Sequence changes in an antibody Fv modelled against a single-strand DNA-binding protein

Target, single-strand DNA-binding protein from Micrococcales (residues unprefixed): MSAPAPAEAPPDLNEVRLVGRVSGEPAERVLPSGDPIVTLRVVVRRKASTARRNAAPVDTIDVACFSATTRRRAAALTADTVVEVEGSLRRRFFRTAQGAASRYEVEAASVRRVKG

Starting Fv (heavy chain H: and light chain L:, each numbered sequentially): VH: QVQLVQSGAEVKKPGASVKVSCKAFGYPFTATAMHWVRQAPGQGLEWVGWILPGNGITNYAQKFQGRVTMTRDTSISTAYMELSRLRSDDTAVYYCARLTGYNENSGIWGQGTMVTVSS VL: DIQMTQSPSSVSASVGDRVTIACRASESISYWLNWYQQRPGKAPQLLIYAAEYLQSGVPSRFSGSGSGTDFTLTINSLQPEDFATYYCQQLGVIPLTFGGGTKLEIK

Modelled complex:
Amino acid sequence: MSAPAPAEAPPDLNEVRLVGRVSGEPAERVLPSGDPIVTLRVVVRRKASTARRNAAPVDTIDVACFSATTRRRAAALTADTVVEVEGSLRRRFFRTAQGAASRYEVEAASVRRVKG
Amino acid sequence: QVQLVQSGAEVKKPGASVKVSCKAFGYPFTATAMHWVRQAPGQGLEWVGWILPGNGITNYAQKFQGRVTMTRDTSISTAYMELSRLRSDDTAVYYCARLTGYNENSGIWGQGTMVTVSS
Amino acid sequence: DIQMTQSPSSVSASVGDRVTIACRASESISYWLNWYQQRPGKAPQLLIYAAEYLQSGVPSRFSGSGSGTDFTLTINSLQPEDFATYYCQQLGVIPLTFGGGTKLEIK
């Protein structure tokens, strides 16, 4: 369900769009809550970088799929498939041996194969 | 319509076991975890554990580990919780529930099964 | 285990009032928090999932907010049917734990 943005203030914005290659295999997991998810990694090549010390040639982006539709589409992907992911950037918290930690990932609203 | 229907009330003596059933209607039984939650008279809610009906994997609260067994029969869309070596402080209403953190049509609870443990 | 502390444990209010119930987690649970309403003699019912999203069929006078450790359920313009006990539950870390409950009584 969506509501119109307030006329006077800009709405908060959190939109991510990625196009890249699937790294490895999508992973089906069950969260502590019992909710199913599918996770995958999308490798995106960096464009023009002038800082050698800081210039990894790619970024590997974690993507999480929670809806039935995005889980089904993600689970069907194989390594090196070119995909487009649209979604939002989310900070996920979890426990480690050293206590609480977090990471950022893209929560997918859509996942689709892109290949020509 | 989605609903969860539980077996009837039970009266047990200390040391016995009880097995409560929860039959699911109106949704794919194996698609989501089935939770069990209990509530002692006049008290709050306490999570017992969950089972994934598709593969039978379970997670139990440590307090119940070794006394609780959760199973299911997918042919009749029914989940079970068995609690053994009952004692008086196990007296409670036991609920099955479909709980998720993401699905807006989730949060369906059974009607509850009163289990009374008394001598 | 993550301890969920609800406050207040009870509150008396009148129809039309605004009520705020707090729930605090002993460690961060991100947004993995549900709110439930339980009327006497009935099973709990889901109100809010993922800290802020309204379950289908729940009136818009209910809202949830918060993330991390501090969460709030707000009921605007109380109605007679809102007098019940409210529980929060974290779903981020096994074992899944509930708050102690907040009993909302008619004044």

All structures and binding outcomes described here come from computation, and none from experiment.

The first variant combines H:A33Y, H:L99I, H:T100E and L:S30R, and is strongly disfavored by the calculation. In the starting design, which serves as the template, H:Ala33 rests on Gly34, H:Leu99 grazes Ser33, H:Thr100 meets Asp35 and L:Ser30 touches Phe93. The variant yields no reliable complex. Crowding at Gly34 and repulsion between the new glutamate and Asp35 are plausible causes.

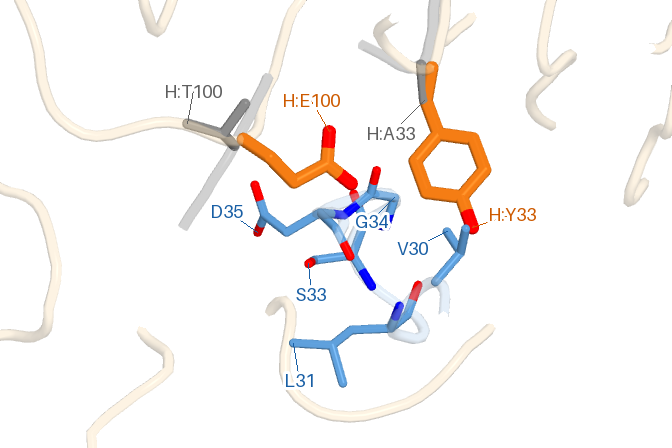
H:A33Y and H:T100E overlaid on the template pose near Gly34 and Asp35, with old side chains gray, new ones orange and target residues blue. Each close-up shows one of several predicted models, with close polar atoms joined by dashes; only those that persist from model to model count as bonds in the text.

H:W50M with L:S28V underperforms badly in silico and cannot be placed with confidence. H:Trp50 covers Val30 and Gly34 and hydrogen-bonds to the Pro32 backbone, a bond that methionine's side chain cannot donate. Because L:Ser28 has no stable contact, losing the indole is the likelier cause.

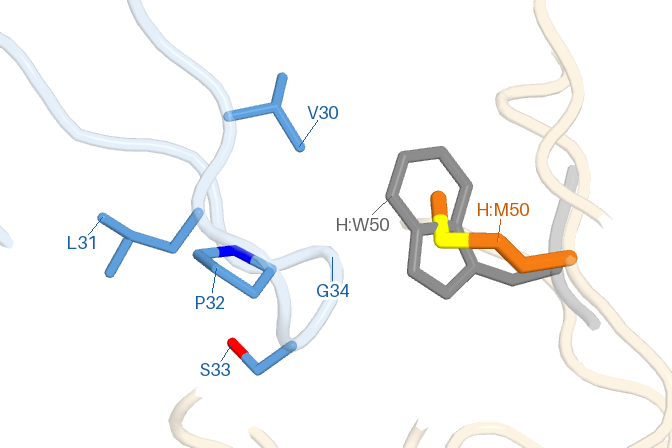
H:W50M overlaid on the template pose beside Val30, Pro32 and Gly34.

Pairing H:W50L with L:V93E is also expected to hurt greatly, and leaves the pose uncertain. Leucine is hydrophobic but lacks tryptophan's broad face and hydrogen-bond donor. L:Val93 only brushes Pro32, although a charge there could contribute.

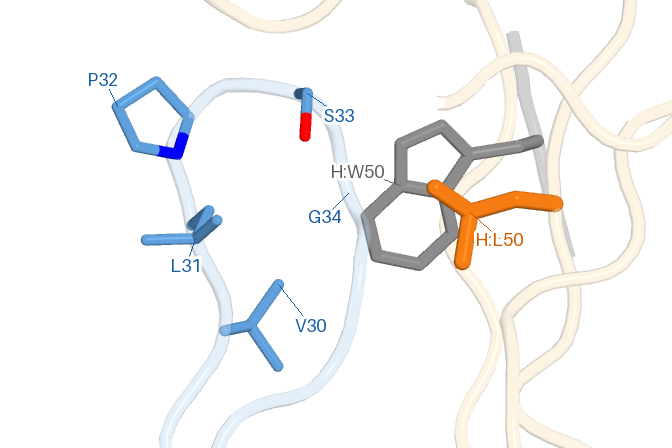
H:W50L with target residues Val30 to Gly34.

The variant carrying H:T100S and H:N103L is favored and becomes the template. H:Ser100 hydrogen-bonds to Asp35, where threonine only made packing contact, perhaps because the unbranched side chain orients its hydroxyl more freely. H:Leu103 lightly touches Phe66, whereas the asparagine had no consistent partner, and H:Tyr102 gains a hydrogen bond to Glu107. Either change could account for the gain.

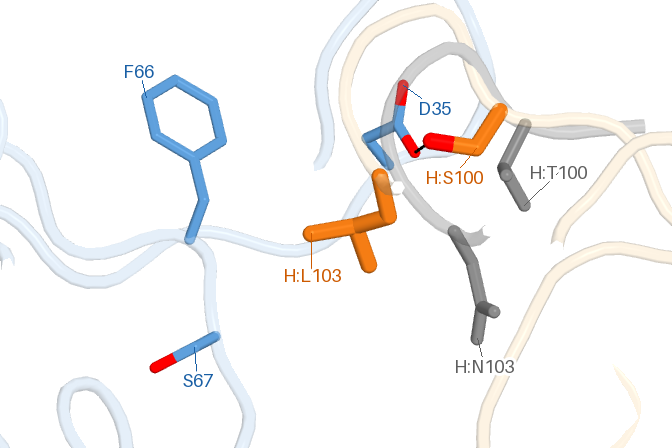
H:T100S and H:N103L with Asp35, Phe66 and Ser67.

H:L52V together with L:L91V underperforms the new template. H:Val52 still meets Val30, and L:Val91 keeps both the packing and the backbone hydrogen bond to Ser33. The contacts do not explain the decline, though the shorter, beta-branched valines may fit less snugly.

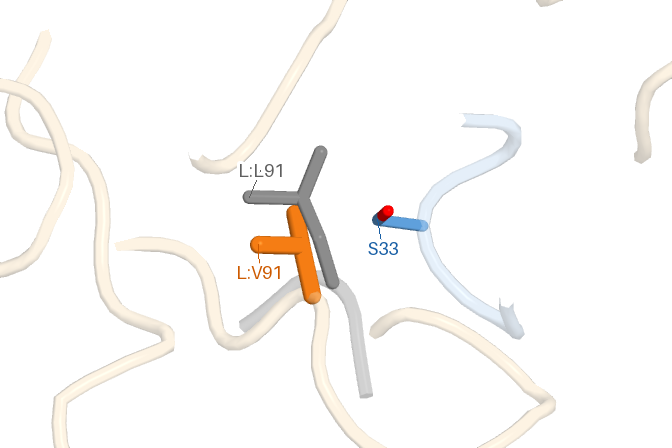
L:L91V beside Ser33.

With H:Y102I and L:Y31S, the prediction is essentially unchanged and the template stays. H:Ile102 keeps Phe66 and reaches Asp35 but gives up the tyrosine's hydrogen bond to Glu107. L:Ser31 loses the contact with Arg90, and L:Trp32 leaves Phe66. These interactions appear dispensable or compensated.

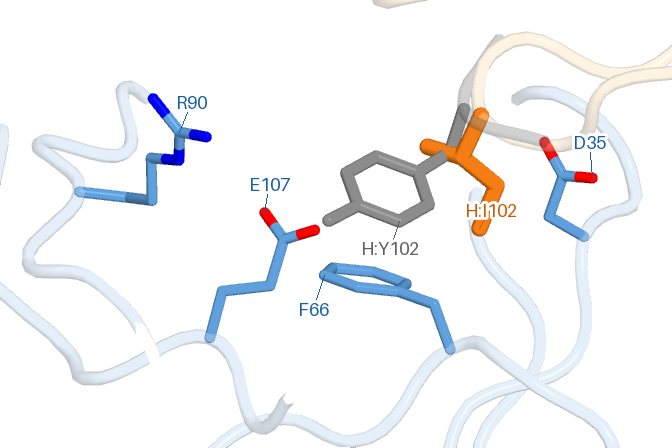
H:Y102I among Asp35, Phe66, Arg90 and Glu107.

H:Y102L plus L:S30Y is likewise neutral and is not retained. H:Leu102 trades Glu107 for Asp35 while keeping Phe66, and L:Tyr30 adds Ala100 to the serine's contact with Phe93. Elsewhere, the H:Ala31 backbone bonds to Arg71, H:Leu52 reaches Pro36, L:Tyr31 moves from Arg90 to Phe93 and L:Trp32 loses Phe66. Gains and losses may cancel.

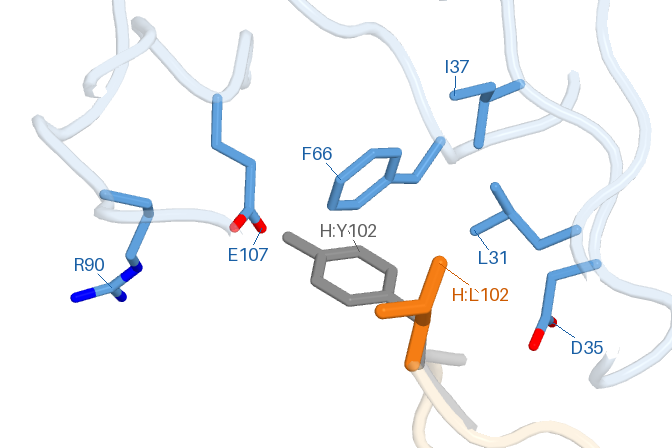
H:Y102L with Leu31, Asp35, Phe66 and Glu107.

Combining H:G101N and L:I94Y is expected to hurt. The H:Gly101 backbone hydrogen-bonds to Asp35, which asparagine merely grazes, while L:Tyr94 preserves the contact with Pro32. H:Tyr102 gains Asp35 but loses its bond to Glu107, H:Leu52 leaves Val30 and L:Trp32 leaves Ser33. The larger side chains may shift the fit around this stretch of the target.

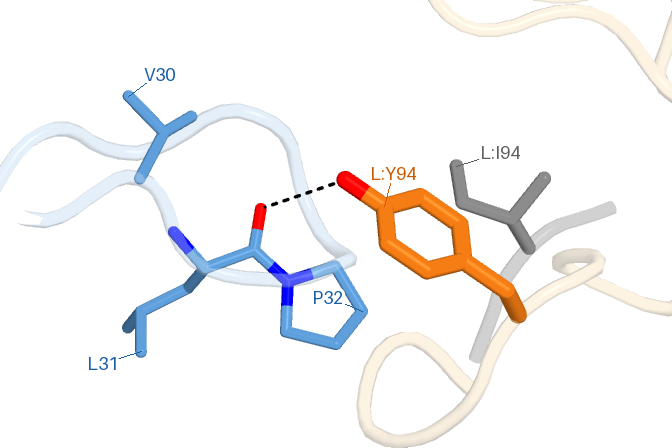
L:I94Y beside Val30, Leu31 and Pro32.

H:H35Q with L:L91Y is heavily disfavored, giving no dependable pose. In the template, the H:His35 side chain and the L:Leu91 backbone both hydrogen-bond to the backbone of Ser33. Glutamine may miss the imidazole's geometry, and tyrosine may be too large for the space beside this loop.

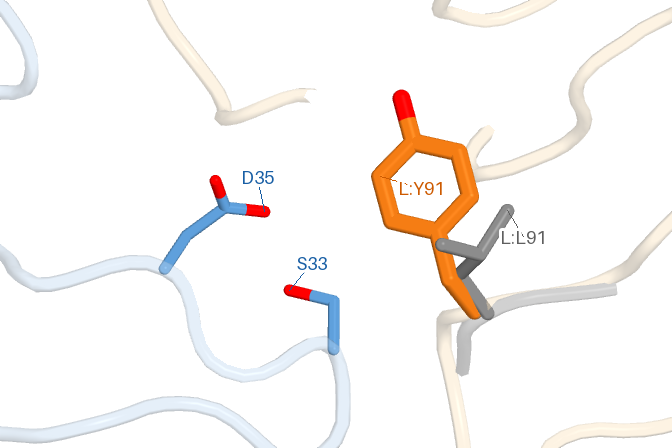
L:L91Y overlaid on the template pose near Ser33 and Asp35.

A variant bearing H:H35N and H:G101L also underperforms by a wide margin, with its placement unresolved. The original residues supply hydrogen bonds to Ser33 and Asp35, respectively. Asparagine may be too short to keep the first, and leucine's bulk may displace the backbone that makes the second.

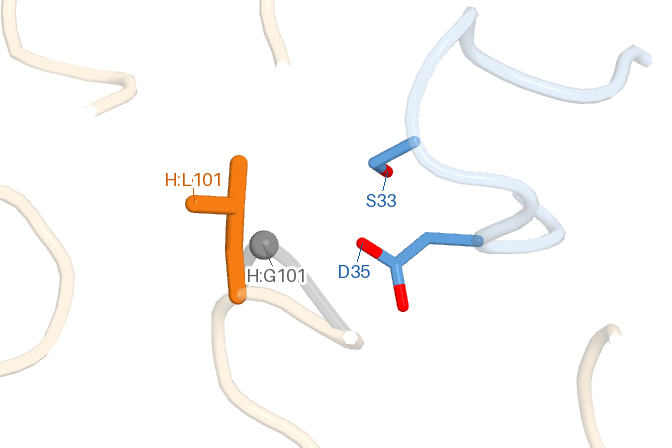
H:G101L with Ser33 and Asp35.

For L:E27W with L:L91Y, the calculation is again strongly unfavorable and finds no trustworthy complex. Tryptophan cannot replace the salt bridge from L:Glu27 to Arg95, and tyrosine may crowd Ser33. Two poor results with L:L91Y cast suspicion on it, although neither isolates it.

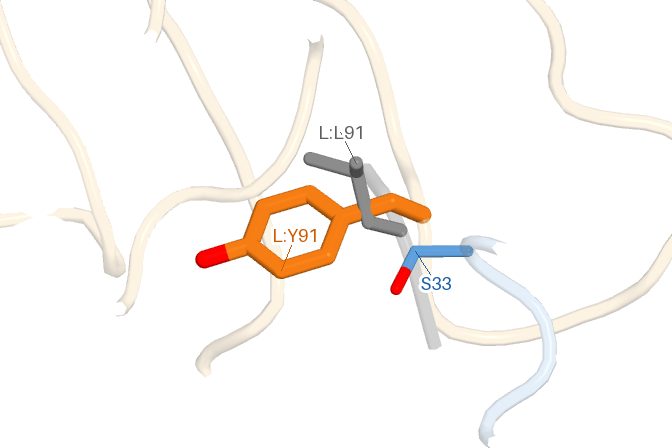
L:L91Y next to Ser33.

Together, H:A31D, H:T32Y, H:G101A and H:Y102V outperform the template in silico and are carried forward. H:Ala101 preserves the backbone bond to Asp35, suggesting room for a methyl group. H:Val102 lies against Asp35 and Phe66, giving up Glu107. H:Asp31 grazes Pro36, as alanine did, and now also Arg71, whose positive charge may suit it. H:Tyr32, like the threonine, has no lasting contact, and L:Trp32 loses Ser33. No single change can be credited.

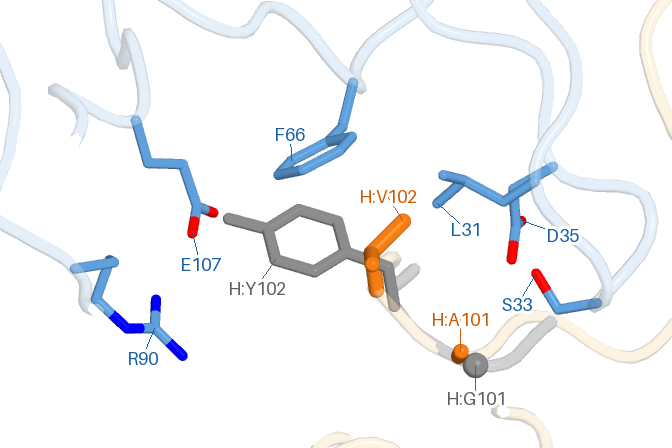
H:Y102V and H:G101A near Ser33, Asp35, Phe66 and Glu107.

The set H:W50N, H:L103T, L:L91S and L:L96Y is expected to hurt severely and gives no reliable structure. In the template, H:Trp50 engages Pro32 through Gly34, both light-chain leucines touch Ser33, and H:Leu103 meets Phe66 and Ser67. The more polar replacements probably dismantle much of the nonpolar enclosure around Ser33.

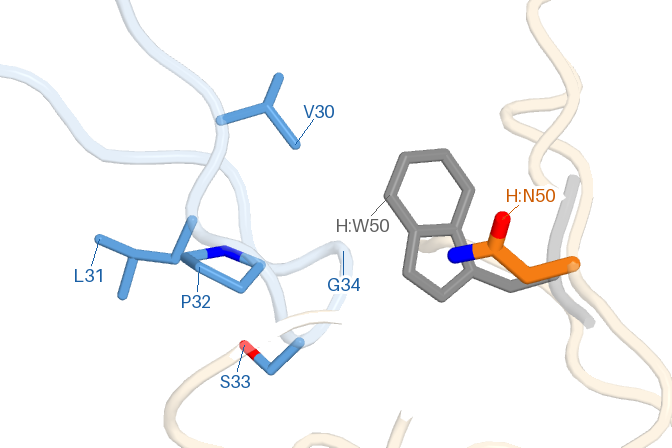
H:W50N overlaid on the template pose along Val30 to Gly34.

H:L52S with H:A101Y is sharply disfavored, and its pose is uncertain. Serine removes most of the side chain that covered Val30 and Gly34, while tyrosine may obstruct the backbone bond to Asp35. A size limit at H:101 would also fit the asparagine and leucine variants.

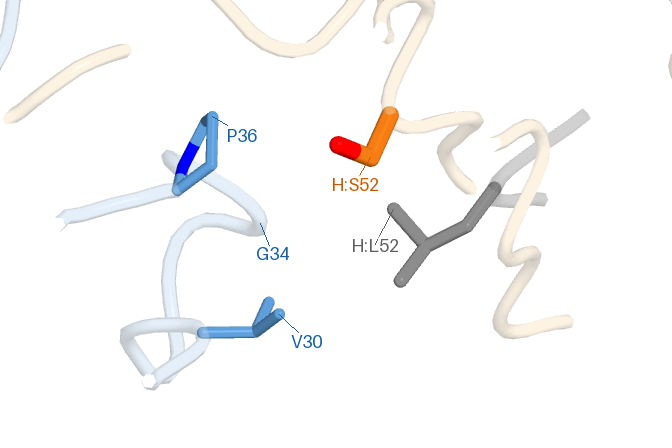
H:L52S with Val30, Gly34 and Pro36.

Introducing H:D31Y and L:Y31A makes little computed difference, so the template is kept. H:Tyr31 rests on Ala68 and bonds through its backbone to Arg71, where aspartate made only glancing contacts. Possibly offsetting this, L:Ala31 loses Arg90 and L:Ser30 loses its hydrogen bond to the Phe93 backbone.

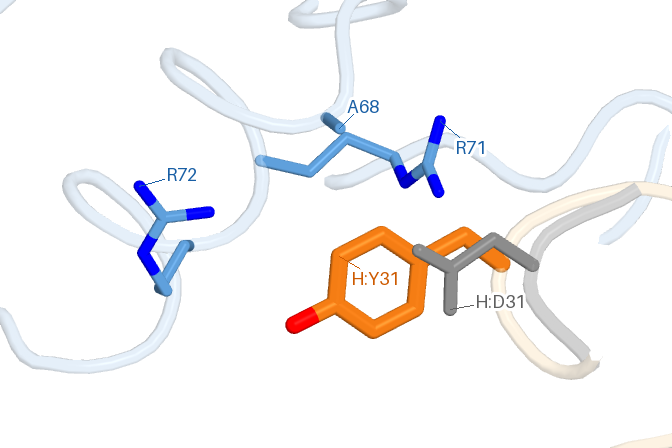
H:D31Y beside Ala68, Arg71 and Arg72.

L:S30Y with L:W32Y is favored by the calculation and becomes the template. L:Tyr30 lies against both Phe93 and Phe94, a suitable setting for an aromatic ring, and bonds to the Phe94 backbone where serine bonded to that of Phe93. L:Tyr32 only skims Arg92 and Phe93, whereas tryptophan rested on Arg92, and L:Tyr31 loses Arg90. Across the site, H:Asp31 gains contact with Ala68, a backbone bond to Arg71 and a salt bridge with Arg72. Since L:S30Y earlier appeared in a neutral variant, any benefit from it may depend on context.

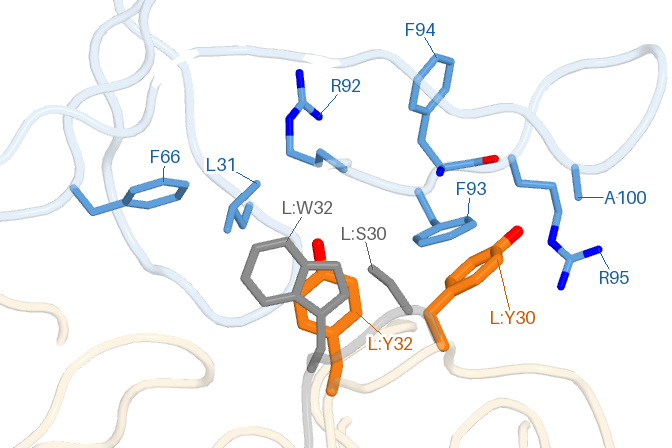
L:S30Y and L:W32Y with Arg92, Phe93, Phe94 and Ala100.

H:A33S with L:I94L is expected neither to help nor to hurt, and is not adopted. H:Ser33 stays against Gly34 and adds a hydrogen bond to its backbone, while L:Leu94 meets Pro32 as isoleucine did. The new bond may only repay the cost of removing water from the hydroxyl.

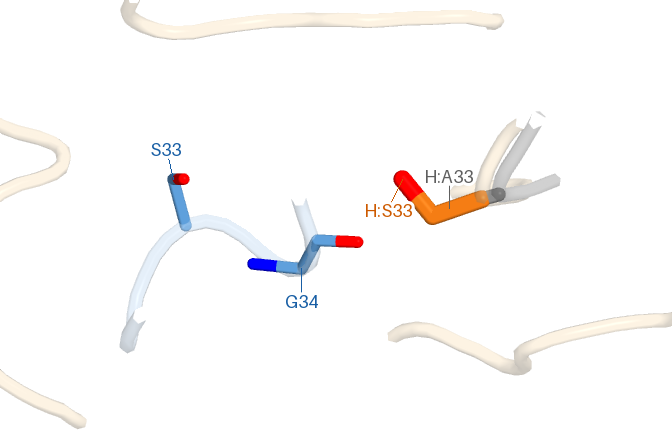
H:A33S beside target Ser33 and Gly34.

The best design carries H:A31D, H:T32Y, H:T100S, H:G101A, H:Y102V, H:N103L, L:S30Y and L:W32Y. It far outperforms the start in silico, and its interface is predicted with moderate confidence.

Final Fv: VH: QVQLVQSGAEVKKPGASVKVSCKAFGYPFTDYAMHWVRQAPGQGLEWVGWILPGNGITNYAQKFQGRVTMTRDTSISTAYMELSRLRSDDTAVYYCARLSAVLENSGIWGQGTMVTVSS VL: DIQMTQSPSSVSASVGDRVTIACRASESIYYYLNWYQQRPGKAPQLLIYAAEYLQSGVPSRFSGSGSGTDFTLTINSLQPEDFATYYCQQLGVIPLTFGGGTKLEIK

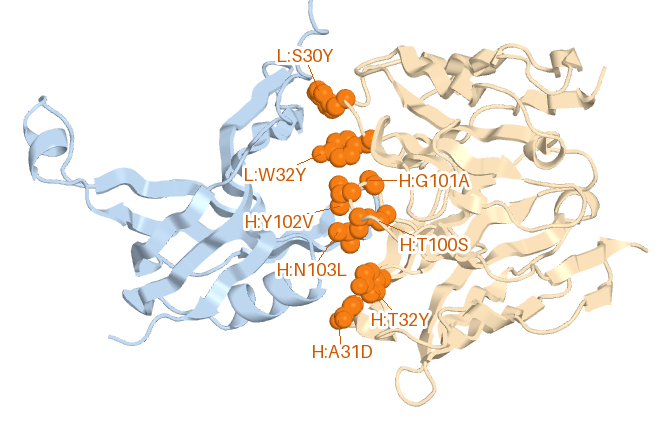
The whole final complex, with the target pale blue, the binder pale orange and side chains that differ from the start as orange spheres.

The predictions favor a binder that encloses the target's Val30 to Asp35 segment and pairs with its backbone. H:Trp50 and H:His35 supply rings that hydrogen-bond to Pro32 and Ser33, while H:Leu52, L:Leu91, L:Ile94 and L:Leu96 provide aliphatic surfaces. Small residues suit H:33, against Gly34, and the positions facing Asp35, with serine at H:100 and glycine or alanine at H:101. Hydrophobic residues at H:102 and H:103 cover Phe66, and H:102 tolerates several shapes. At the edges, the favored design places an acid at H:31 near Arg71 and Arg72, and a tyrosine at L:30 against Phe93 and Phe94.

The calculation disfavors variants that replace H:Trp50, H:His35 or L:Leu91, shorten H:Leu52, add large side chains at H:33 or H:101, or put an acid beside Asp35. Because every variant combines changes, these preferences remain inferences, and an added contact or hydrogen bond does not by itself ensure better predicted binding.